# A nanobody against a Lar family protein

The binder covered a patch of strands and loops on a bacterial restriction alleviation protein of the Lar family. This surface offered exposed backbone, aromatic rings and both acidic and basic side chains.

Target sequence: MKKIKCISPDETFFIYKTAFSGYVCPVCGEAGLKERPYDDDGSPSFEMCTCGFEFGFDDSPLASKEAVNGIKENWKRWRVKVIEEAATNRESLKQLEANLRNINIRLAFDLIPVEIEKDEQDGTGQRR

Starting nanobody: EVQLVESGGGLVQAGGSLRLSCAASGFTFSSGNTTWYRQAPGKEREWVAAIGTGGKTNYADSVKGRFTISRDNSKNTVYLQMNSLKPEDTAVYYCNVFGYSKTGPPFDYWGQGTQVTVSS

Predicted starting complex, target first:
Amino acid sequence: MKKIKCISPDETFFIYKTAFSGYVCPVCGEAGLKERPYDDDGSPSFEMCTCGFEFGFDDSPLASKEAVNGIKENWKRWRVKVIEEAATNRESLKQLEANLRNINIRLAFDLIPVEIEKDEQDGTGQRR
Amino acid sequence: EVQLVESGGGLVQAGGSLRLSCAASGFTFSSGNTTWYRQAPGKEREWVAAIGTGGKTNYADSVKGRFTISRDNSKNTVYLQMNSLKPEDTAVYYCNVFGYSKTGPPFDYWGQGTQVTVSS
């Protein structure tokens, strides 16, 4: 996965691109987006991922009542909903876990999303 | 030049209905979020309802179940259907569009508003 930096007036954040396919959803990790979800300046695509998140709507307090300040915080908020929904079906949860690895996230024992550290992936035993 | 023109306001009895329109020129609604706000005299502007480019909608708790926002792309118009109107819905209603152009700067356009008065 290629990590791409986006710099909006209020926030710096990262999105992911596959080597040969389209862009990855920064919420759920699905690699099936038709458009880049955010441009270099943070401008949204207004595409809706299959996880239900619409870029530019669900991250905008002016548009979505549930939205908070901060693009990354809205991703985290929505990801909780996606995890809760997937947890009711074993196949759905396995697929979500695979997708979340695309955005460097794993589910901890209690289904809490945590960022994957390089040392955990390598199995070296060095930890931060 | 972008213009947003609200219409459809007026005087209506409590329990009645009105449909507001926000017609755009120089802009297409497929490029941004459209939001209805309202402001009663002496009060702060209140967020009412929004519709996203993908058709996703959201409503303030005070209007949920009574108001419906929709978009007709063929007429380049966003609507607010207001049913079961109450005196506390009395306000000037404003249409706002916020979004991004693929080739230009972000935009934040407002209409001049339309008055809704609900008599008891």
């Amino acid at each position: 996965m290629k990590k791409i930096k986006c710099i909006s007036p209020d926030e710096t954040f990262f999105i992911y691109k596959t080597a040969f396919s389209g862009y990855v959803c920064p919420v759920c990790g699905e690699a099936g987006l038709k458009e880049r979800p955010y441009d270099d300046d943070g401008s949204p695509s207004f595409e809706m991922c299959t996880c239900g998140f619409e870029f530019g709507f669900d991250d905008s307090p002016l548009a979505s009542k549930e939205a908070v300040n901060g693009i990354k915080e809205n991703w985290k908020r929505w990801r909780v909903k996606v995890i809760e929904e997937a947890a009711t079906n074993r196949e759905s949860l396995k697929q979500l876990e695979a997708n979340l690895r695309n955005i460097n996230i794993r589910l901890a024992f209690d289904l809490i999303p945590v960022e994957i550290e390089k040392d955990e992936q390598d199995g070296t035993g060095q930890r931060r | 030049e972008v213009q947003l023109v609200e219409s459809g306001g007026g005087l209506v009895q409590a329990g009645g209905s009105l449909r507001l329109s926000c017609a755009a020129s120089g802009f297409t609604f497929s490029s941004g979020n459209t939001t209805w706000y309202r402001q009663a005299p002496g009060k702060e502007r209140e967020w009412v309802a929004a519709i996203g480019t993908g058709g996703k909608t959201n409503y303030a708790d005070s209007v949920k179940g009574r108001f419906t926002i929709s978009r007709d792309n063929s007429k380049n118009t966003v609507y607010l259907q207001m049913n079961s109107l109450k005196p506390e819905d009395t306000a000037v209603y404003y249409c706002n569009v916020f979004g991004y152009s693929k080739t230009g700067p972000p935009f934040d356009y407002w209409g001049q508003g339309t008055q809704v008065t609900v008599s008891s």

Every statement about binding was inferred from predicted structures, with nothing measured. Residues are numbered sequentially along each chain, not by an antibody scheme.

The starting nanobody's CDR2 loop lay along target Gly52 to Asp58, while CDR3 covered target Ser43, Pro44 and Phe46. CDR1 and the framework met target Leu62 to Lys65.

## The CDR2 and CDR3 loops

Trial 1 changed binder lysine 56 to tyrosine and lysine 102 to serine. Lys56 had formed a salt bridge with target Asp58, packed against Phe57 and hydrogen-bonded to the Gly52 backbone; Lys102 had no lasting contact. With both in place, the binder was predicted to fall far below the running best. No reliable pose emerged. Losing the salt bridge was a plausible cause, though neither replacement was tested alone.

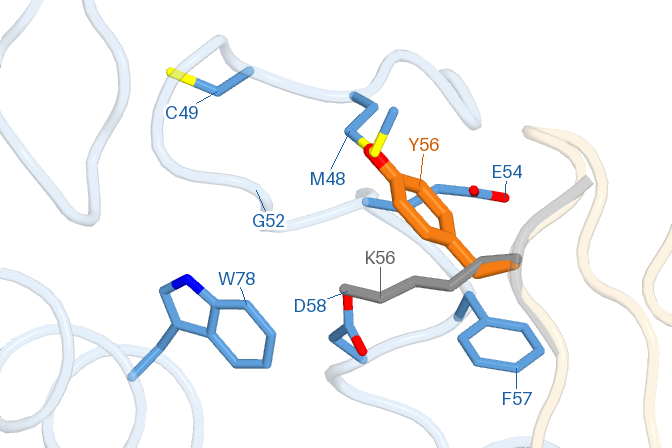
Lysine 56 to tyrosine overlaid on the earlier pose near target Gly52, Phe57 and Asp58, with the old side chain gray, the new one orange and target residues blue. Each close-up shows one of several predicted models, with close polar atoms joined by dashes; the text follows the consensus of the predictions, so the two can differ.

Trial 2 changed binder asparagine 58 to glycine and tyrosine 100 to tryptophan. Asn58 had rested against target Lys65, and Tyr100 against Ser43, Pro44 and Phe46. The pair likely made a looser binder than the running best. Its placement was uncertain, leaving open whether the missing side chain or the larger ring mattered more.

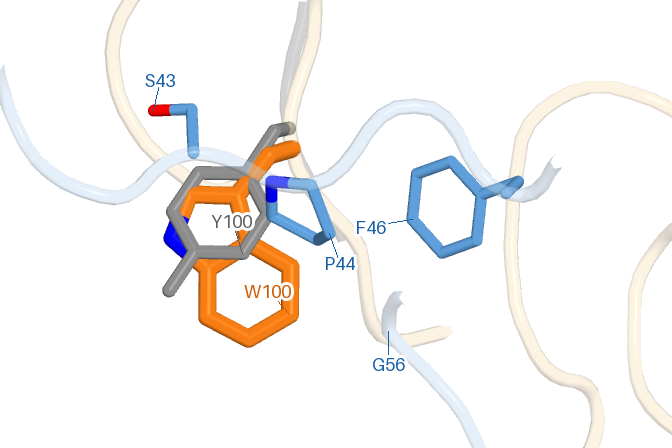
Tyrosine 100 to tryptophan beside target Ser43, Pro44 and Phe46.

Trial 3 changed binder glycine 52 to methionine and lysine 102 to asparagine. Gly52 had grazed target Glu54 and Phe57, and Lys102 had no regular partner. The predicted bottom line was much poorer binding. The variant found no dependable pose, perhaps because methionine needed room that glycine had not.

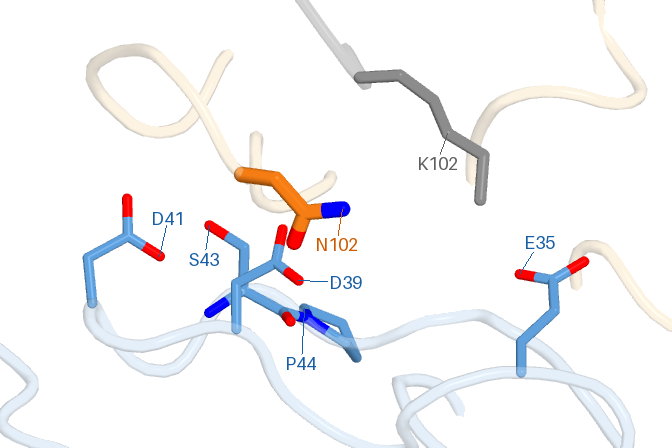
Lysine 102 to asparagine overlaid on the earlier pose near target Asp39, Asp41 and Ser43.

Trial 4 changed binder threonine 53 to glutamine and tyrosine 100 to isoleucine. Thr53 had packed on target Phe46 and bonded through its backbone to Glu54, while Tyr100 covered Ser43, Pro44 and Phe46. The variant was modelled as on par with the running best and was not kept. Gln53 preserved threonine's contacts, but Ile100 reached only Pro44. Binder Lys56 gained a backbone hydrogen bond to target Glu54, while binder Trp47 lost its bond to target Leu62, so gains and losses may have cancelled.

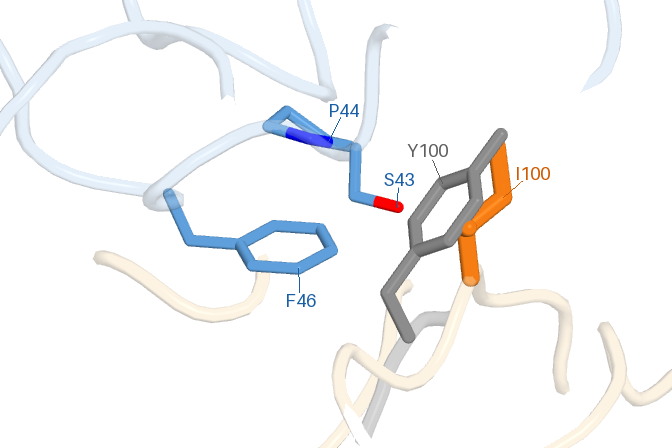
Tyrosine 100 to isoleucine beside target Ser43, Pro44 and Phe46.

## Around target Phe57

Trial 5 changed binder asparagine 58, which lay against target Lys65, to serine. With this applied, predicted binding was enhanced, and the variant became the running best. Ser58 packed on target Phe57 and hydrogen-bonded to the Lys65 backbone. Binder Lys64 also no longer sat close to the like charge of target Lys65. A short polar side chain apparently fitted here while still offering a hydrogen bond.

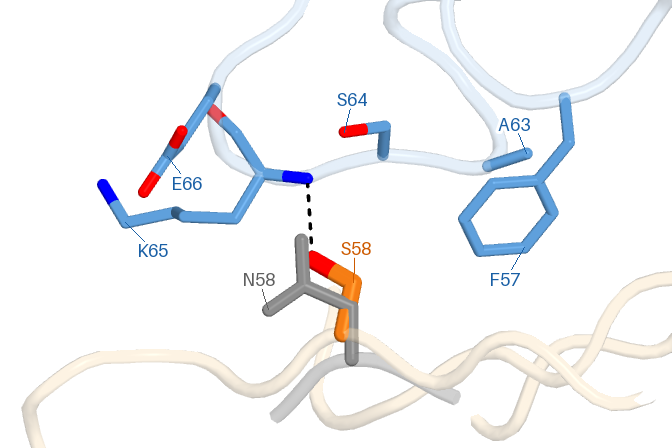
Asparagine 58 to serine among target Phe57, Ser64 and Lys65.

Trial 6 changed binder glycine 52 to alanine and glycine 99 to arginine. The glycines had brushed target Glu54 and Phe57, and target Phe46, respectively. Built from the running best, this was predicted to be much the weaker binder. It had no convincing pose. Either side chain could have crowded the interface or disturbed a loop shape that depended on glycine.

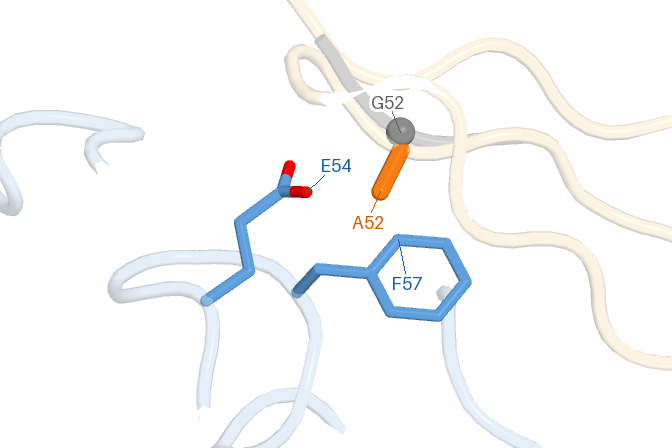
Glycine 52 to alanine overlaid on the earlier pose near target Glu54 and Phe57.

Trial 7 changed binder isoleucine 51 to aspartate and threonine 57 to glycine. Both had only skimmed target Phe57. With these in place, the binder was expected to underperform the running best badly. It could not be placed reliably. Position 51 usually faces a nanobody's core, where a charge would be costly, and glycine may have loosened the strand.

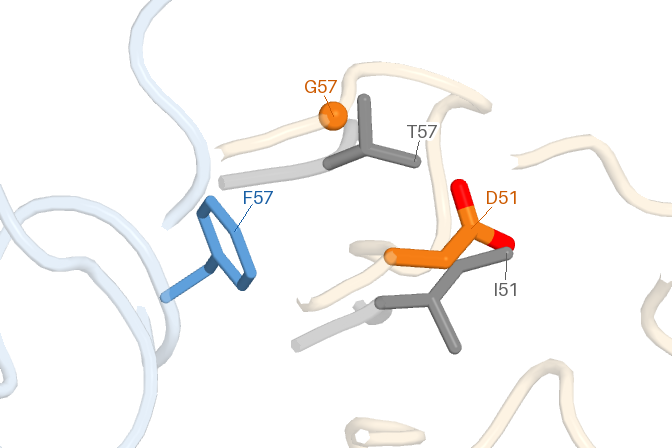
Isoleucine 51 to aspartate and threonine 57 to glycine near target Phe57.

Trial 8 changed binder asparagine 33 to leucine and glycine 52 to tyrosine. Asn33 had hydrogen-bonded to the target's Gly56 backbone in the starting design and packed on Ala63; Gly52 lay lightly against target Glu54 and Phe57. Together they likely made a far looser binder. No trustworthy pose resulted. Leucine's side chain cannot hydrogen-bond and tyrosine may have been too bulky, but their effects could not be separated.

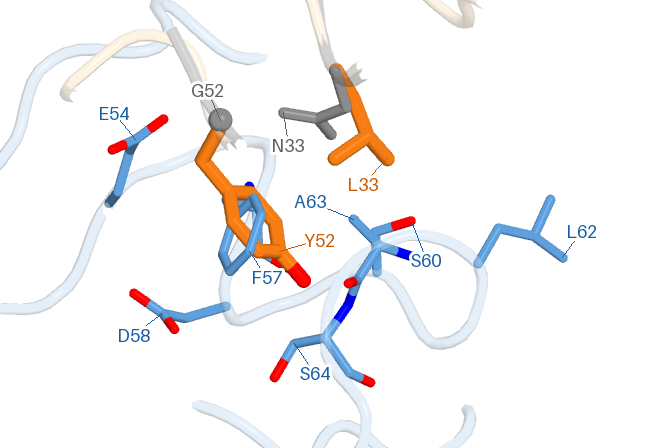
Asparagine 33 to leucine and glycine 52 to tyrosine overlaid on the earlier pose near target Glu54, Phe57 and Ala63.

Trial 9 changed binder glycine 55, which just reached target Glu54, to aspartate. The computed bottom line was essentially unaffected binding, and the running best stayed. Asp55 made no persistent contact, suggesting that it faced solvent. Binder Thr53 gained a hydrogen bond to the target's Phe46 backbone, while binder Ala50 lost its packing on target Phe57.

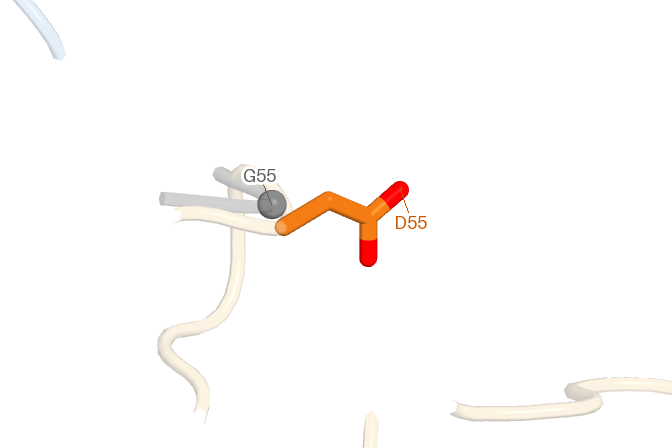
Glycine 55 to aspartate, with no target residue near enough to draw.

Trial 10 changed binder isoleucine 51, at the fringe of target Phe57, to tryptophan. The variant was predicted to perform far worse than the running best. Trp51 touched Phe57 just as faintly, so contacts did not explain the drop. As with aspartate, poor fit within the nanobody itself was possible.

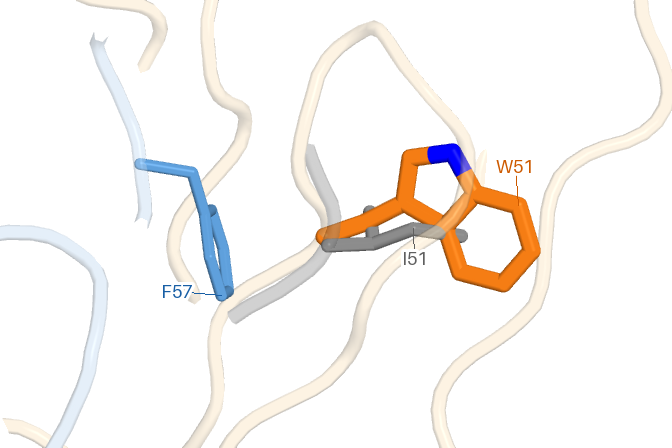
Isoleucine 51 to tryptophan near target Phe57.

## The two flanks of the patch

Trial 11 changed binder glycine 54 to lysine and tyrosine 100 to aspartate. Gly54 had made a backbone hydrogen bond to target Glu54, and Tyr100 had covered Ser43, Pro44 and Phe46. With both applied, binding was expected to be enhanced, and they entered the running best. Lys54 packed along target Glu47, Met48 and Glu54 and formed a salt bridge with Glu47, while Asp100 retained only Phe46. Binder Thr53 gained hydrogen bonds to target Glu54 and the Phe46 backbone, and binder Ala50 lost target Phe57. The new charge pairing was a plausible contributor, though it was not isolated.

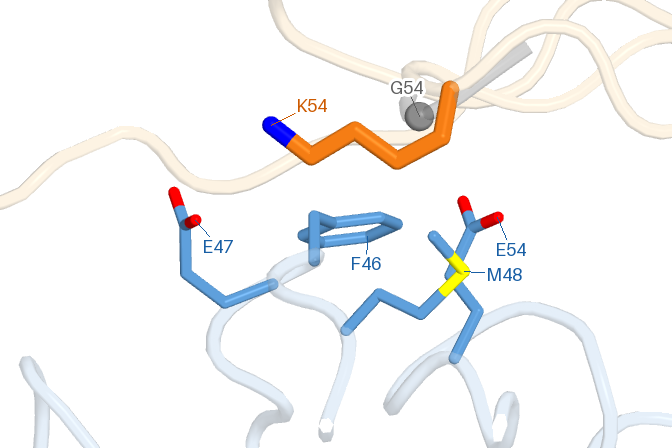
Glycine 54 to lysine beside target Glu47, Met48 and Glu54.

Trial 12 changed binder threonine 35 to histidine and tyrosine 59 to arginine. In the running best, these had only marginal contact with target Leu62 and Lys65, respectively. The variant was modelled as by far the weaker binder. Its pose was unresolved. Histidine may have crowded Leu62, or arginine may have repelled Lys65.

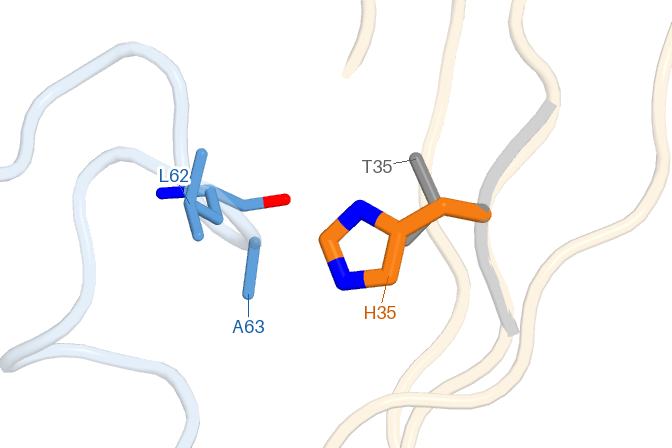
Threonine 35 to histidine overlaid on the earlier pose near target Leu62 and Ala63.

Trial 13 changed binder serine 31 to arginine and aspartate 100 to tyrosine. Ser31 had no stable contact, and Asp100 lay on target Phe46. With both in place, the binder was predicted to outperform the running best and replaced it. Tyr100 again covered target Ser43, Pro44 and Phe46, while Arg31 lightly touched Pro44, Ser45 and Phe46. Binder Asn33 shifted from target Phe46 to Phe57, binder Lys54 gained a backbone bond to target Glu54, and Thr53 lost its recently gained bonds. The ring's broader packing may have helped, but so may the arginine.

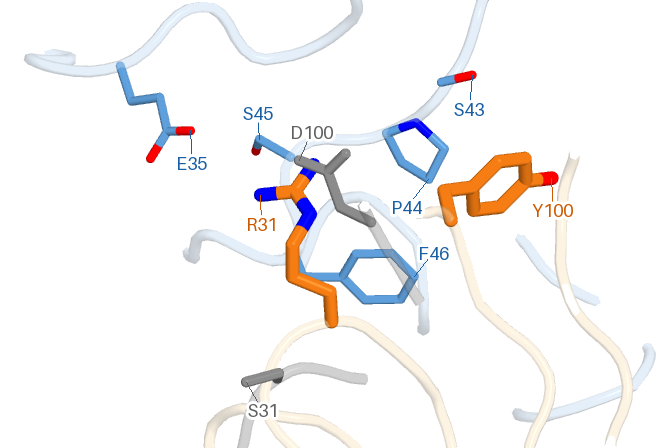
Aspartate 100 to tyrosine and serine 31 to arginine near target Ser43, Pro44, Ser45 and Phe46.

Trial 14 changed binder lysine 54 to leucine. The lysine had packed on target Glu47, Met48 and Glu54, with a salt bridge to Glu47 and a backbone bond to Glu54. This likely made a much looser binder than the running best. Leu54 still packed on Met48 and Glu54 but lost both polar links, and binder Ser58 lost target Phe57. Since glycine had been workable here, leucine probably suffered from placing branched, nonpolar bulk beside acidic residues as well as from lacking the charge.

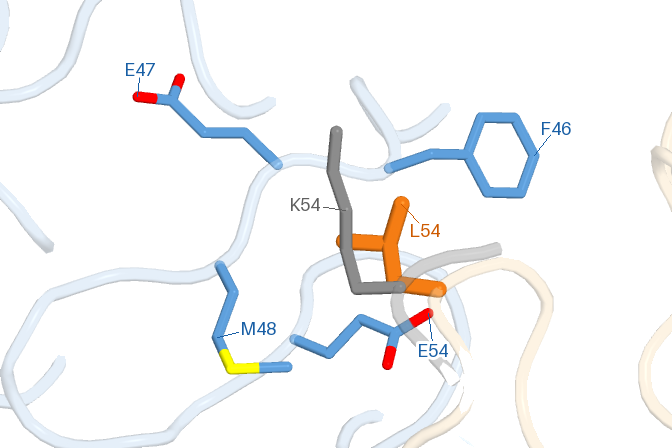
Lysine 54 to leucine beside target Glu47, Met48 and Glu54.

Trial 15 changed binder serine 58 to asparagine. The serine had packed on target Phe57 and Ser64 and bonded to the Lys65 backbone. The predicted bottom line was poorer binding. Asn58 kept Phe57 but hydrogen-bonded to Ser64 instead, and binder Lys54 lost its backbone bond to target Glu54. As in trial 5, the shorter serine seemed to fit better.

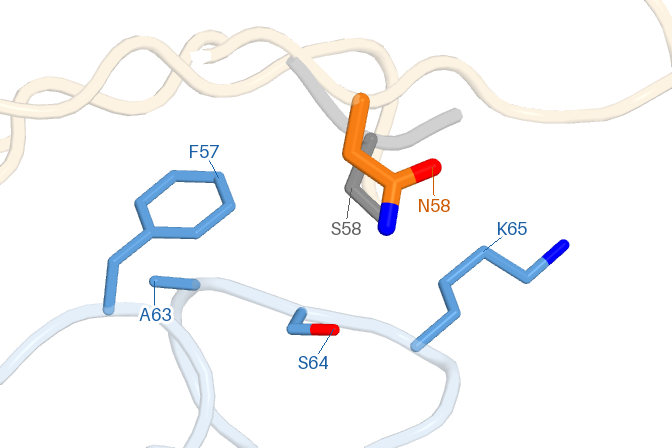
Serine 58 to asparagine among target Phe57, Ser64 and Lys65.

## The whole interface

The best design came from trial 13. It carried serine 31 to arginine, glycine 54 to lysine and asparagine 58 to serine. Its interface was modelled with confidence, and it was predicted to bind far better than the start.

Final nanobody: EVQLVESGGGLVQAGGSLRLSCAASGFTFSRGNTTWYRQAPGKEREWVAAIGTKGKTSYADSVKGRFTISRDNSKNTVYLQMNSLKPEDTAVYYCNVFGYSKTGPPFDYWGQGTQVTVSS

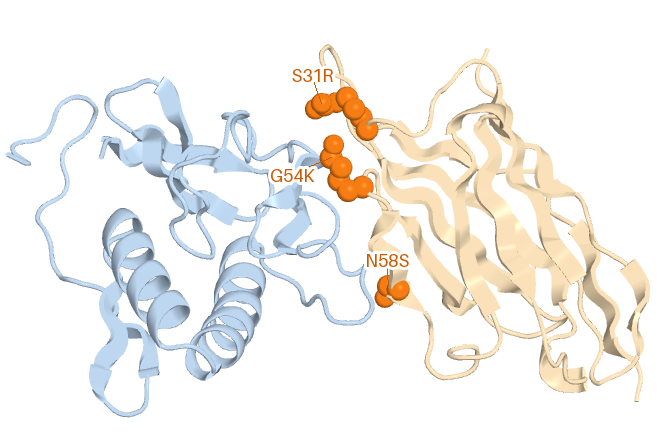
The final complex, with the target pale blue, the binder pale orange and side chains that differ from the start as orange spheres.

The predictions favored a long, positive side chain at binder position 54, facing target Glu47, and a small hydroxyl at 58, reaching the target's Lys65 backbone. Tyrosine at 100 gave the broadest cover of target Ser43, Pro44 and Phe46, although its benefit was never separated from that of Arg31.

The favored design also kept binder Lys56 and Asp61 paired with target Asp58 and Lys65. Binder Asn33, Trp47 and Thr53 hydrogen-bonded to target Gly56, Leu62 and Glu54, respectively, and binder Ala50 packed on target Ala63.

The predictions argued against leucine at binder position 54, asparagine at 58 and tryptophan at 51. Every variant that replaced binder Gly52 also fared badly, though always with a second replacement, so even lightly touching positions deserved caution.